Reading a minibinder interface on a Corynebacterium MoaB/Mog protein

The starting design is a helical minibinder of 79 residues that lays its second helix across a MoaB/Mog domain-containing protein from Corynebacterium. All structures and outcomes here come from computer prediction, and none has been checked by experiment.

Target sequence: MPQRKAQIIVSSDRILSGEKPNRAGEKAVEILRTHDIDVAPPSIVPEGYTPVDDALRTAVDTGTDIVVVIGGTGIGAANLTPEVTERYIKARLYGLETQVLLRGLESSPKAGLSRGIIGMTDHGGGSLIINCASSTGAVADALGVIAPLLADVFRSRGE

Starting binder sequence: GREAILRFLAENVEQLVELLSPETPAEAIEEDLGDIAFEGLEMLEAENGPLSAAERFAAGEELLDIAREMFREVRRARQ

The two are predicted to dock like this:
Amino acid sequence: MPQRKAQIIVSSDRILSGEKPNRAGEKAVEILRTHDIDVAPPSIVPEGYTPVDDALRTAVDTGTDIVVVIGGTGIGAANLTPEVTERYIKARLYGLETQVLLRGLESSPKAGLSRGIIGMTDHGGGSLIINCASSTGAVADALGVIAPLLADVFRSRGE
Amino acid sequence: GREAILRFLAENVEQLVELLSPETPAEAIEEDLGDIAFEGLEMLEAENGPLSAAERFAAGEELLDIAREMFREVRRARQ
Repeated sequence: MPQRKAQIIVSSDRILSGEKPNRAGEKAVEILRTHDIDVAPPSIVPEGYTPVDDALRTAVDTGTDIVVVIGGTGIGAANLTPEVTERYIKARLYGLETQVLLRGLESSPKAGLSRGIIGMTDHGGGSLIINCASSTGAVADALGVIAPLLADVFRSRGE
Repeated sequence: GREAILRFLAENVEQLVELLSPETPAEAIEEDLGDIAFEGLEMLEAENGPLSAAERFAAGEELLDIAREMFREVRRARQ
């Protein structure tokens, strides 16, 4: 059976410029690879609606099974990842969002400030899109919940 | 333990220096300190094995306080 494919998109001006190491993206790659996922090199893009939308569209159009978008989930002016993601989602996974929130709250009350969306781009097909907050711990918390469930997600997708 | 904390301190001085830029907003400083604290948690779990949820929360808060104090010391040293 072919490996499932993932694309990590990191929306961060500071990581793009080299002012900050891409620890969160590297953590995402590490976790997904321990679950036998073929993870492409992370794509690092500016903050804002259009850079996230361009990267997300490319990943979805390429037929990527799992798309993780790191950053842009807060309430700041350029934090528009959920708004971009929402346009792609036909089957939103509110239960997984809740599981991720509950896990994040064990680490920090700040987990409640994230507006991240998790869902499928289609019914019976499509890509799983996961929004993660930008901290490395938030990525570890979210993917620690989601990655063990990926087999079930793909079974529910119709496989 | 103390050995994990000392390794944590030594490994993160360069990142703390990067936060001294006057353009860095306060929320970015706090997030970066949180990332440093998370690395400390990973070092503790590598040394001692997995922590319970309560233990991880308590250690994470302590490591964040240590990271905040390290940042203040680096700032003082660069004045």

Helix 2 of the binder presents acidic side chains to a basic patch. Its E31, D32 and D35 form salt bridges with target K20, and D32 also pairs with target R14. Binder E30, E39 and E42 pair with target K110, R23 and K27, respectively. Binder E31 and D35 also hydrogen bond to target S134 and T136, while binder F38 rests on target T136, G137 and A140.

On the flanks, N12 and Q15 of binder helix 1 hydrogen bond to target R23, and F57 of binder helix 3 lies against target S107 and P109. Each mutant is compared with the working design, the best one so far. Swaps always name binder residues.

Q: What does D35->H do? In helix 2, D35 pairs with target K20 and hydrogen bonds to the backbone and side chain of target T136.

A: Predicted affinity decreases sharply, and the swap is dropped. The mutant has no reliable placement on the target. Histidine is bulkier and mostly neutral, so it probably cannot reproduce the compact, charged link to K20 and T136.

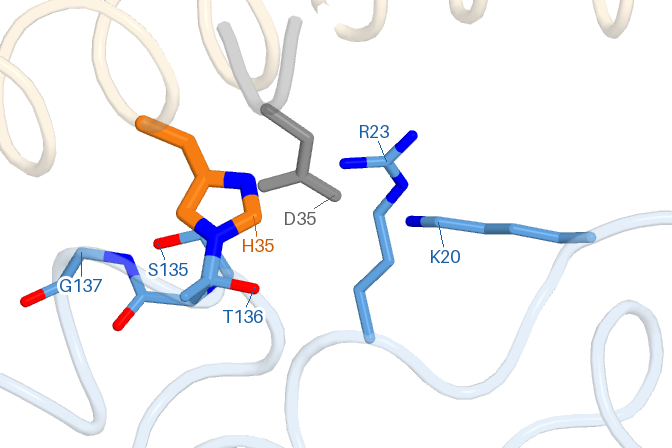
D35->H near target K20, R23 and T136, with the old side chain gray, the new one orange and target residues blue. Throughout, dashed lines are the polar contacts of just the one model drawn; a bond that most other predictions lack is treated as absent in the text.

Q: How does D35->L fare, with a hydrophobic side chain facing target K20 and T136?

A: It scores far below the working design, and its position on the target is uncertain. Leucine branches much as aspartate does but has no charge or side-chain hydrogen bonding, which suggests that shape alone is insufficient here.

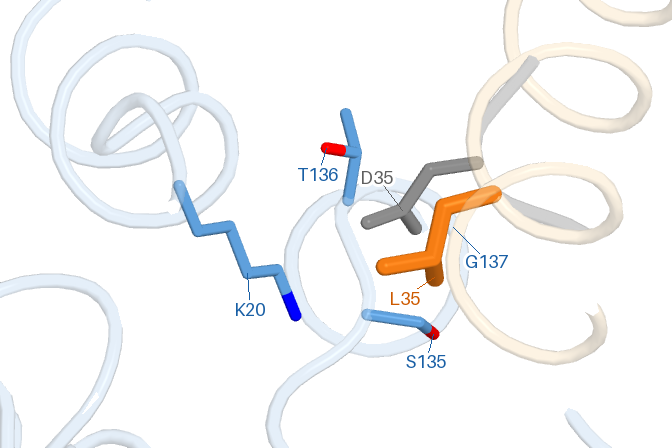
D35->L beside target K20, S135, T136 and G137.

Q: What follows from Q15->D, D32->W and F38->E together? Q15 hydrogen bonds to target R23, D32 pairs with target R14 and K20, and F38 covers target T136, G137 and A140.

A: Predicted binding is much weaker, with no dependable pose. Losing an acid between basic residues could hurt, as could putting a charge where a ring packed, but the effects cannot be separated.

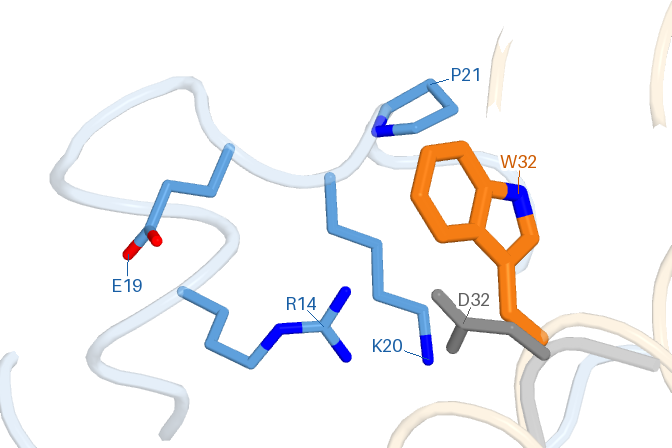
D32->W near target R14, E19 and K20, with the mutant laid onto the working design's pose.

Q: What about E18->Q, D35->N and E42->I? E18 in helix 1 grazes target E19, D35 engages target K20 and T136, and E42 pairs with target K27.

A: The modelled interaction gets far weaker, and no convincing complex emerges. Asparagine keeps the size of aspartate without its charge, and isoleucine cannot form a salt bridge. Reduced attraction to the basic patch is plausible, though no single swap can be blamed.

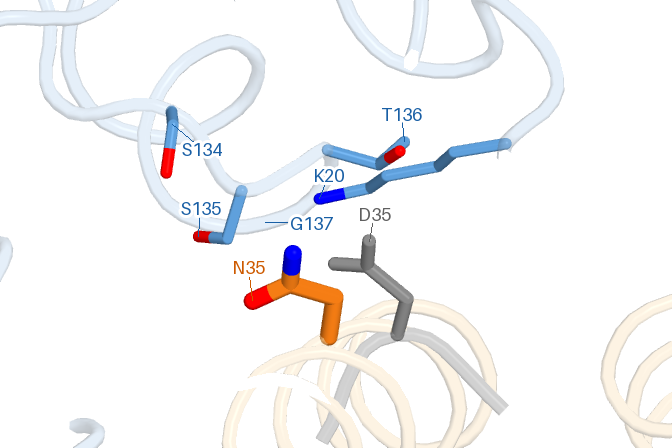
D35->N among target K20, S134, S135 and T136.

Q: What happens with R56->Y? R56, in helix 3, sits close to the like charge of target R103.

A: Predicted affinity increases, and this mutant becomes the working design. Y56 makes no lasting target contact. Elsewhere, binder L19 now packs against target E19, and binder D35 against target T136. The binder's Q15, A28 and E30 lose their contacts with target R23, R14 and K110, respectively. Relief of charge repulsion may contribute in this setting, but so may the wider rearrangement.

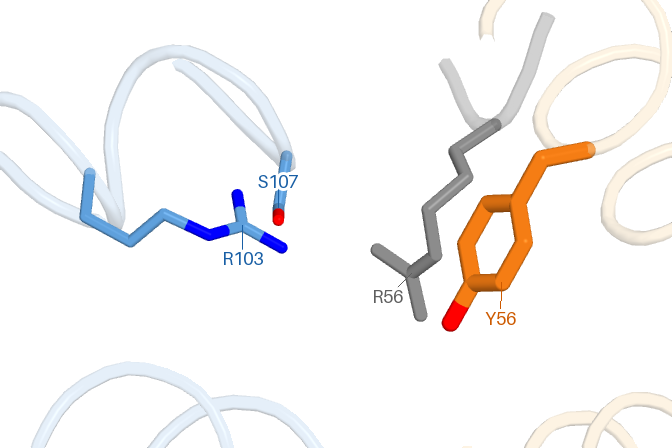
R56->Y with target R103 and S107.

Q: What is the effect of L16->Y, at a helix 1 position that only brushes target R14?

A: Predicted binding is much weaker, so L16 stays. Tyrosine finds no stable partner, and the newly gained packing by binder L19 and D35 disappears. The larger ring may disturb how the binder's helices fit together, an indirect effect that the contacts alone cannot establish.

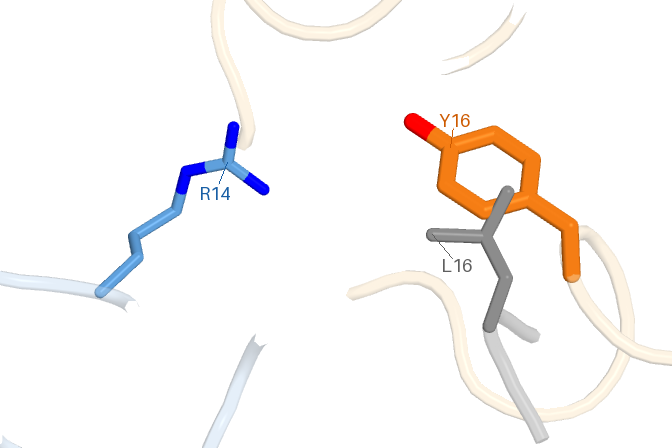
L16->Y next to target R14.

Q: How do L20->Q, S21->P and D35->P fare together? In the binder's loop, L20 lightly touches target R14 and E19, and the S21 backbone hydrogen bonds to that E19. D35 bonds to and packs against target T136.

A: The mutant scores far below the working design and cannot be placed with confidence. Proline lacks a backbone NH, so it could disrupt the loop's hydrogen bond or distort helix 2, besides removing the aspartate. Any of these might contribute.

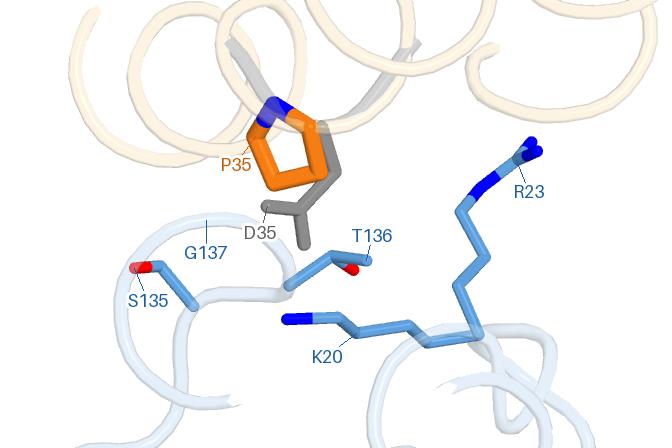
D35->P near target K20, R23 and T136, with the mutant overlaid on the working design's pose.

Q: What comes of T24->Q, E31->S and D35->L? Loop residue T24 contacts target R14 and E19, E31 reaches target K20, S134 and S135, and D35 holds target T136.

A: Predicted affinity decreases greatly, leaving the pose unresolved. D35->L was already costly alone in the starting design, so it may account for the drop without telling us much about the other swaps.

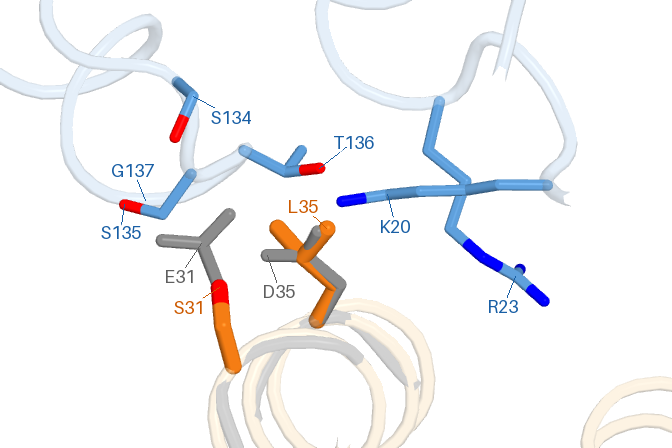
D35->L and E31->S near target K20, S134, S135 and T136, superimposed on the working design's pose.

Q: What does D35->E do, keeping the charge beside target T136 while adding one methylene group?

A: The modelled interaction gets much weaker, and no trustworthy arrangement is found. Charge alone is evidently insufficient. The shorter aspartate probably places its carboxylate at just the distance needed to bond with T136.

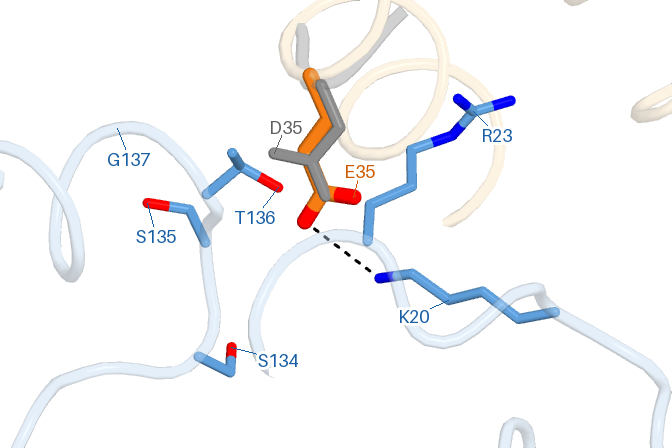
D35->E beside target K20, S134, S135 and T136.

Q: What about N12->D, D35->K and E39->Q? N12 hydrogen bonds to target R23, E39 forms a salt bridge with the same arginine, and D35 bonds to target T136.

A: Predicted binding is far weaker, with no settled binding position. Lysine brings positive charge toward a basic patch while glutamine removes a negative one. Both seem unfavorable, but their shares, and that of N12->D, are unknown.

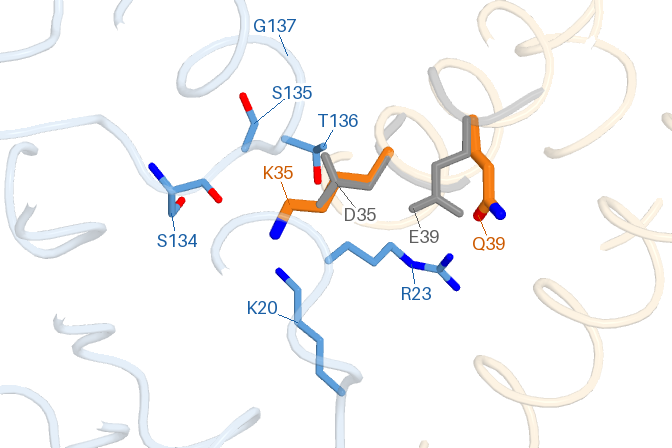
D35->K and E39->Q near target K20, R23 and T136, with the mutant laid onto the working design's pose.

Q: How does the binder respond to D32->F, D35->I and F38->M? D32 pairs with target R14 and K20, D35 bonds to target T136, and F38 packs beside it, over target G137 and A140.

A: This mutant scores well below the working design, a large drop, and its docking is uncertain. Hydrophobic side chains probably leave the charged and polar target groups without partners. Methionine's own effect cannot be read from this combination.

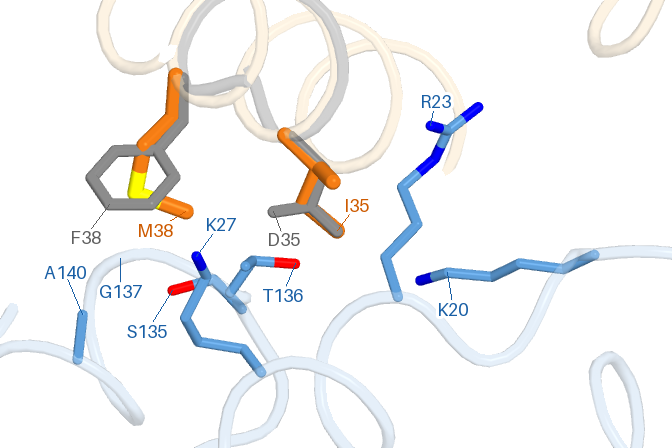
D35->I and F38->M near target K20, T136, G137 and A140, overlaid on the working design's pose.

Q: What happens with E31->D? In helix 2, E31 pairs with target K20, hydrogen bonds to target S134 and packs against target S135.

A: Predicted affinity decreases, and E31 stays. D31 gives up those contacts and merely grazes target K110, while binder D35 loses a hydrogen bond to target T136. The shorter acid probably cannot reach the partners that glutamate does.

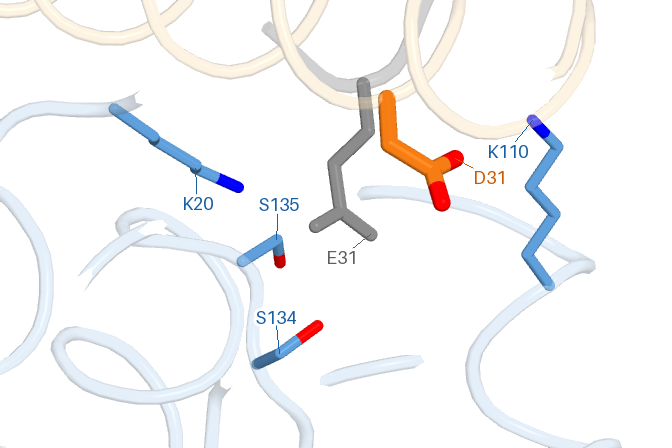
E31->D with target K20, K110, S134 and S135.

Q: What follows from F8->H, E18->P and N48->Q? F8 in helix 1 just brushes target R23, while E18 in helix 1 and N48 in helix 2 have no persistent target contact.

A: The modelled interaction gets stronger, and all three swaps enter the working design. None of the new side chains holds onto the target, but binder A28 regains packing on target R14 and binder Y56 settles against target S107. A subtle change in the binder's shape may be responsible, with no one swap earning the credit.

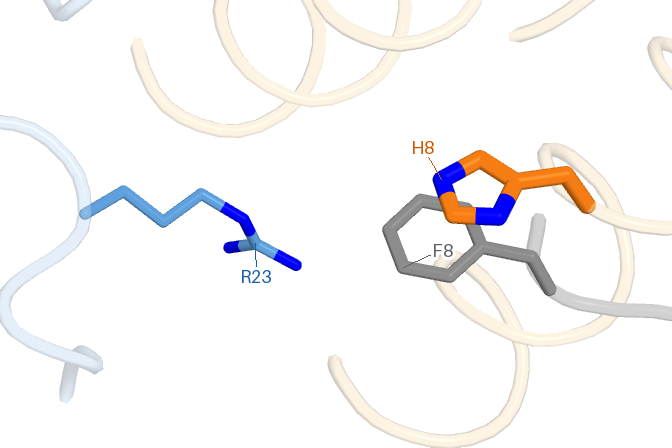
F8->H near target R23.

Q: How does E31->D fare in this updated design, where E31 contacts target K20, S134 and S135?

A: Predicted binding is weaker, and the swap is again set aside. D31 keeps no regular contact with the target. Seeing this in both backgrounds supports the idea that the position needs glutamate's reach.

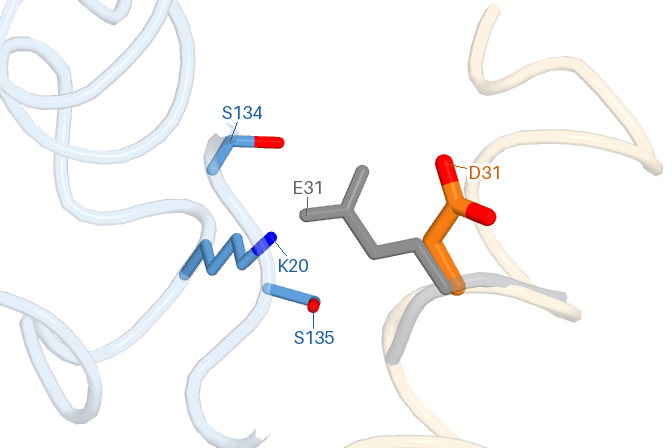
E31->D beside target K20, S134 and S135.

Q: What does Y56->R do, restoring the original residue where tyrosine now packs against target S107?

A: It scores above the working design and is carried forward. R56 only skims target S107, and binder A28 loses its packing on target R14. The contacts do not explain the gain. Since each direction of this swap has helped in a different background, the preference probably depends on the rest of the binder, and simple repulsion from target R103 cannot be the whole story.

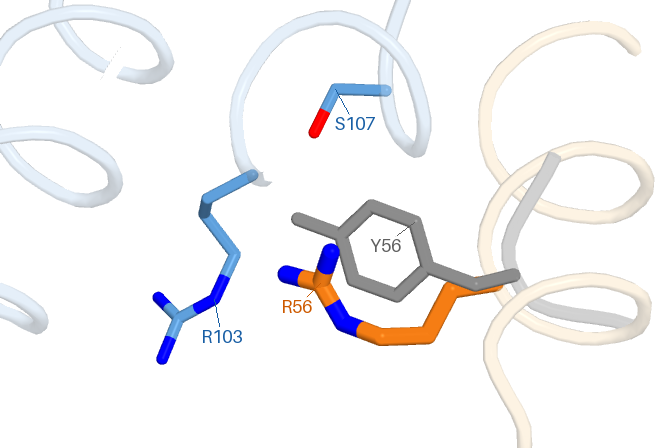
Y56->R with target R103 and S107.

Q: What about N12->H, L20->T and A46->E? N12 hydrogen bonds to target R23, L20 grazes target R14 and E19, and A46 in helix 2 has no lasting target contact.

A: Predicted affinity decreases, so none is kept. H12 makes only glancing contact with target R23, and T20 and E46 find no partners, although binder A28 packs on target R14 again. The lost hydrogen bond is a plausible cause, but it is not tested alone.

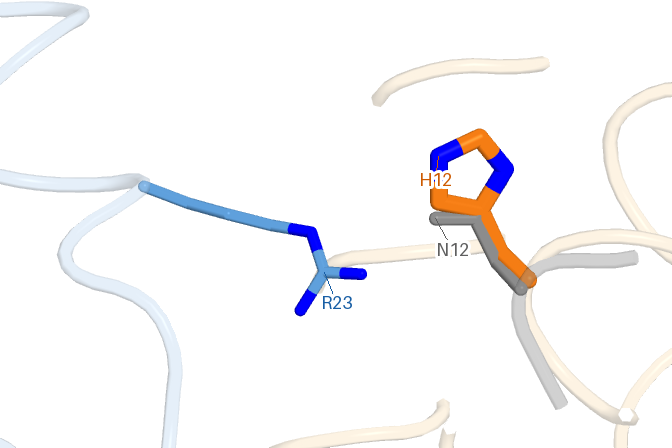
N12->H next to target R23.

Q: What is the effect of E42->R, where helix 2 forms a salt bridge with target K27?

A: The modelled interaction gets much weaker, and E42 is retained. R42 sits close to the positive charge of K27, so an attraction has most likely become a repulsion.

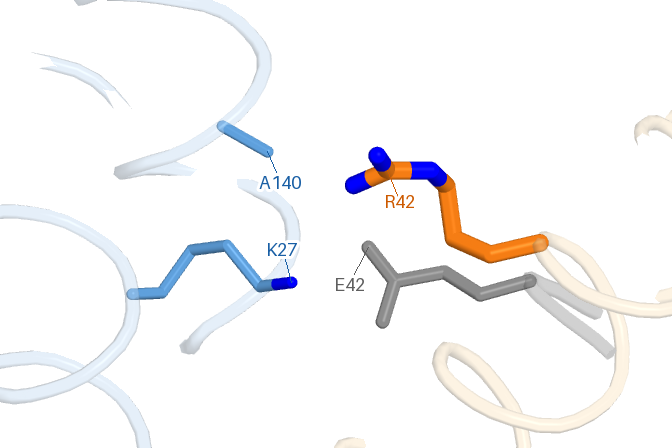
E42->R with target K27 and A140.

The best design overall carries F8->H, E18->P and N48->Q, with position 56 back to arginine. Its predicted binding is much stronger than that of the starting design, and its interface is modelled with confidence.

Final binder sequence: GREAILRHLAENVEQLVPLLSPETPAEAIEEDLGDIAFEGLEMLEAEQGPLSAAERFAAGEELLDIAREMFREVRRARQ

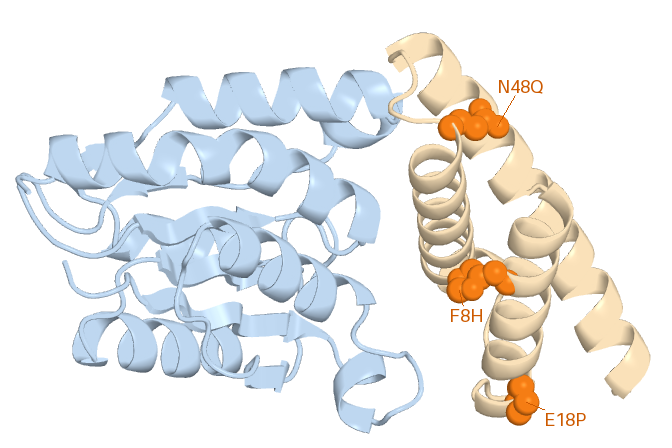
The whole final complex, with the target pale blue, the binder pale orange and side chains that differ from the start as orange spheres.

The predictions favor an acidic face on binder helix 2, with side-chain length matched to each site. Position 35 prefers aspartate, bonded to target T136, and even glutamate is a poor substitute. Position 31 prefers the longer glutamate, which reaches target K20, S134 and S135. Position 42 favors an acid opposite target K27.

The final model also has binder D32 pairing with target R14, binder E39 and N12 engaging target R23, and the binder's F38 ring covering target T136, G137 and A140. These are sensible to keep, though they are only changed in combinations. Binder L19 and F57, never swapped, add packing on target E19 and S107.

The predictions argue against bulky or hydrophobic residues at binder position 35, a shorter acid at 31, a positive charge at 42 and tyrosine at 16. The gains come from the margins of the interface and can depend on the background, so the favored approach is to vary those margins while preserving the acidic face.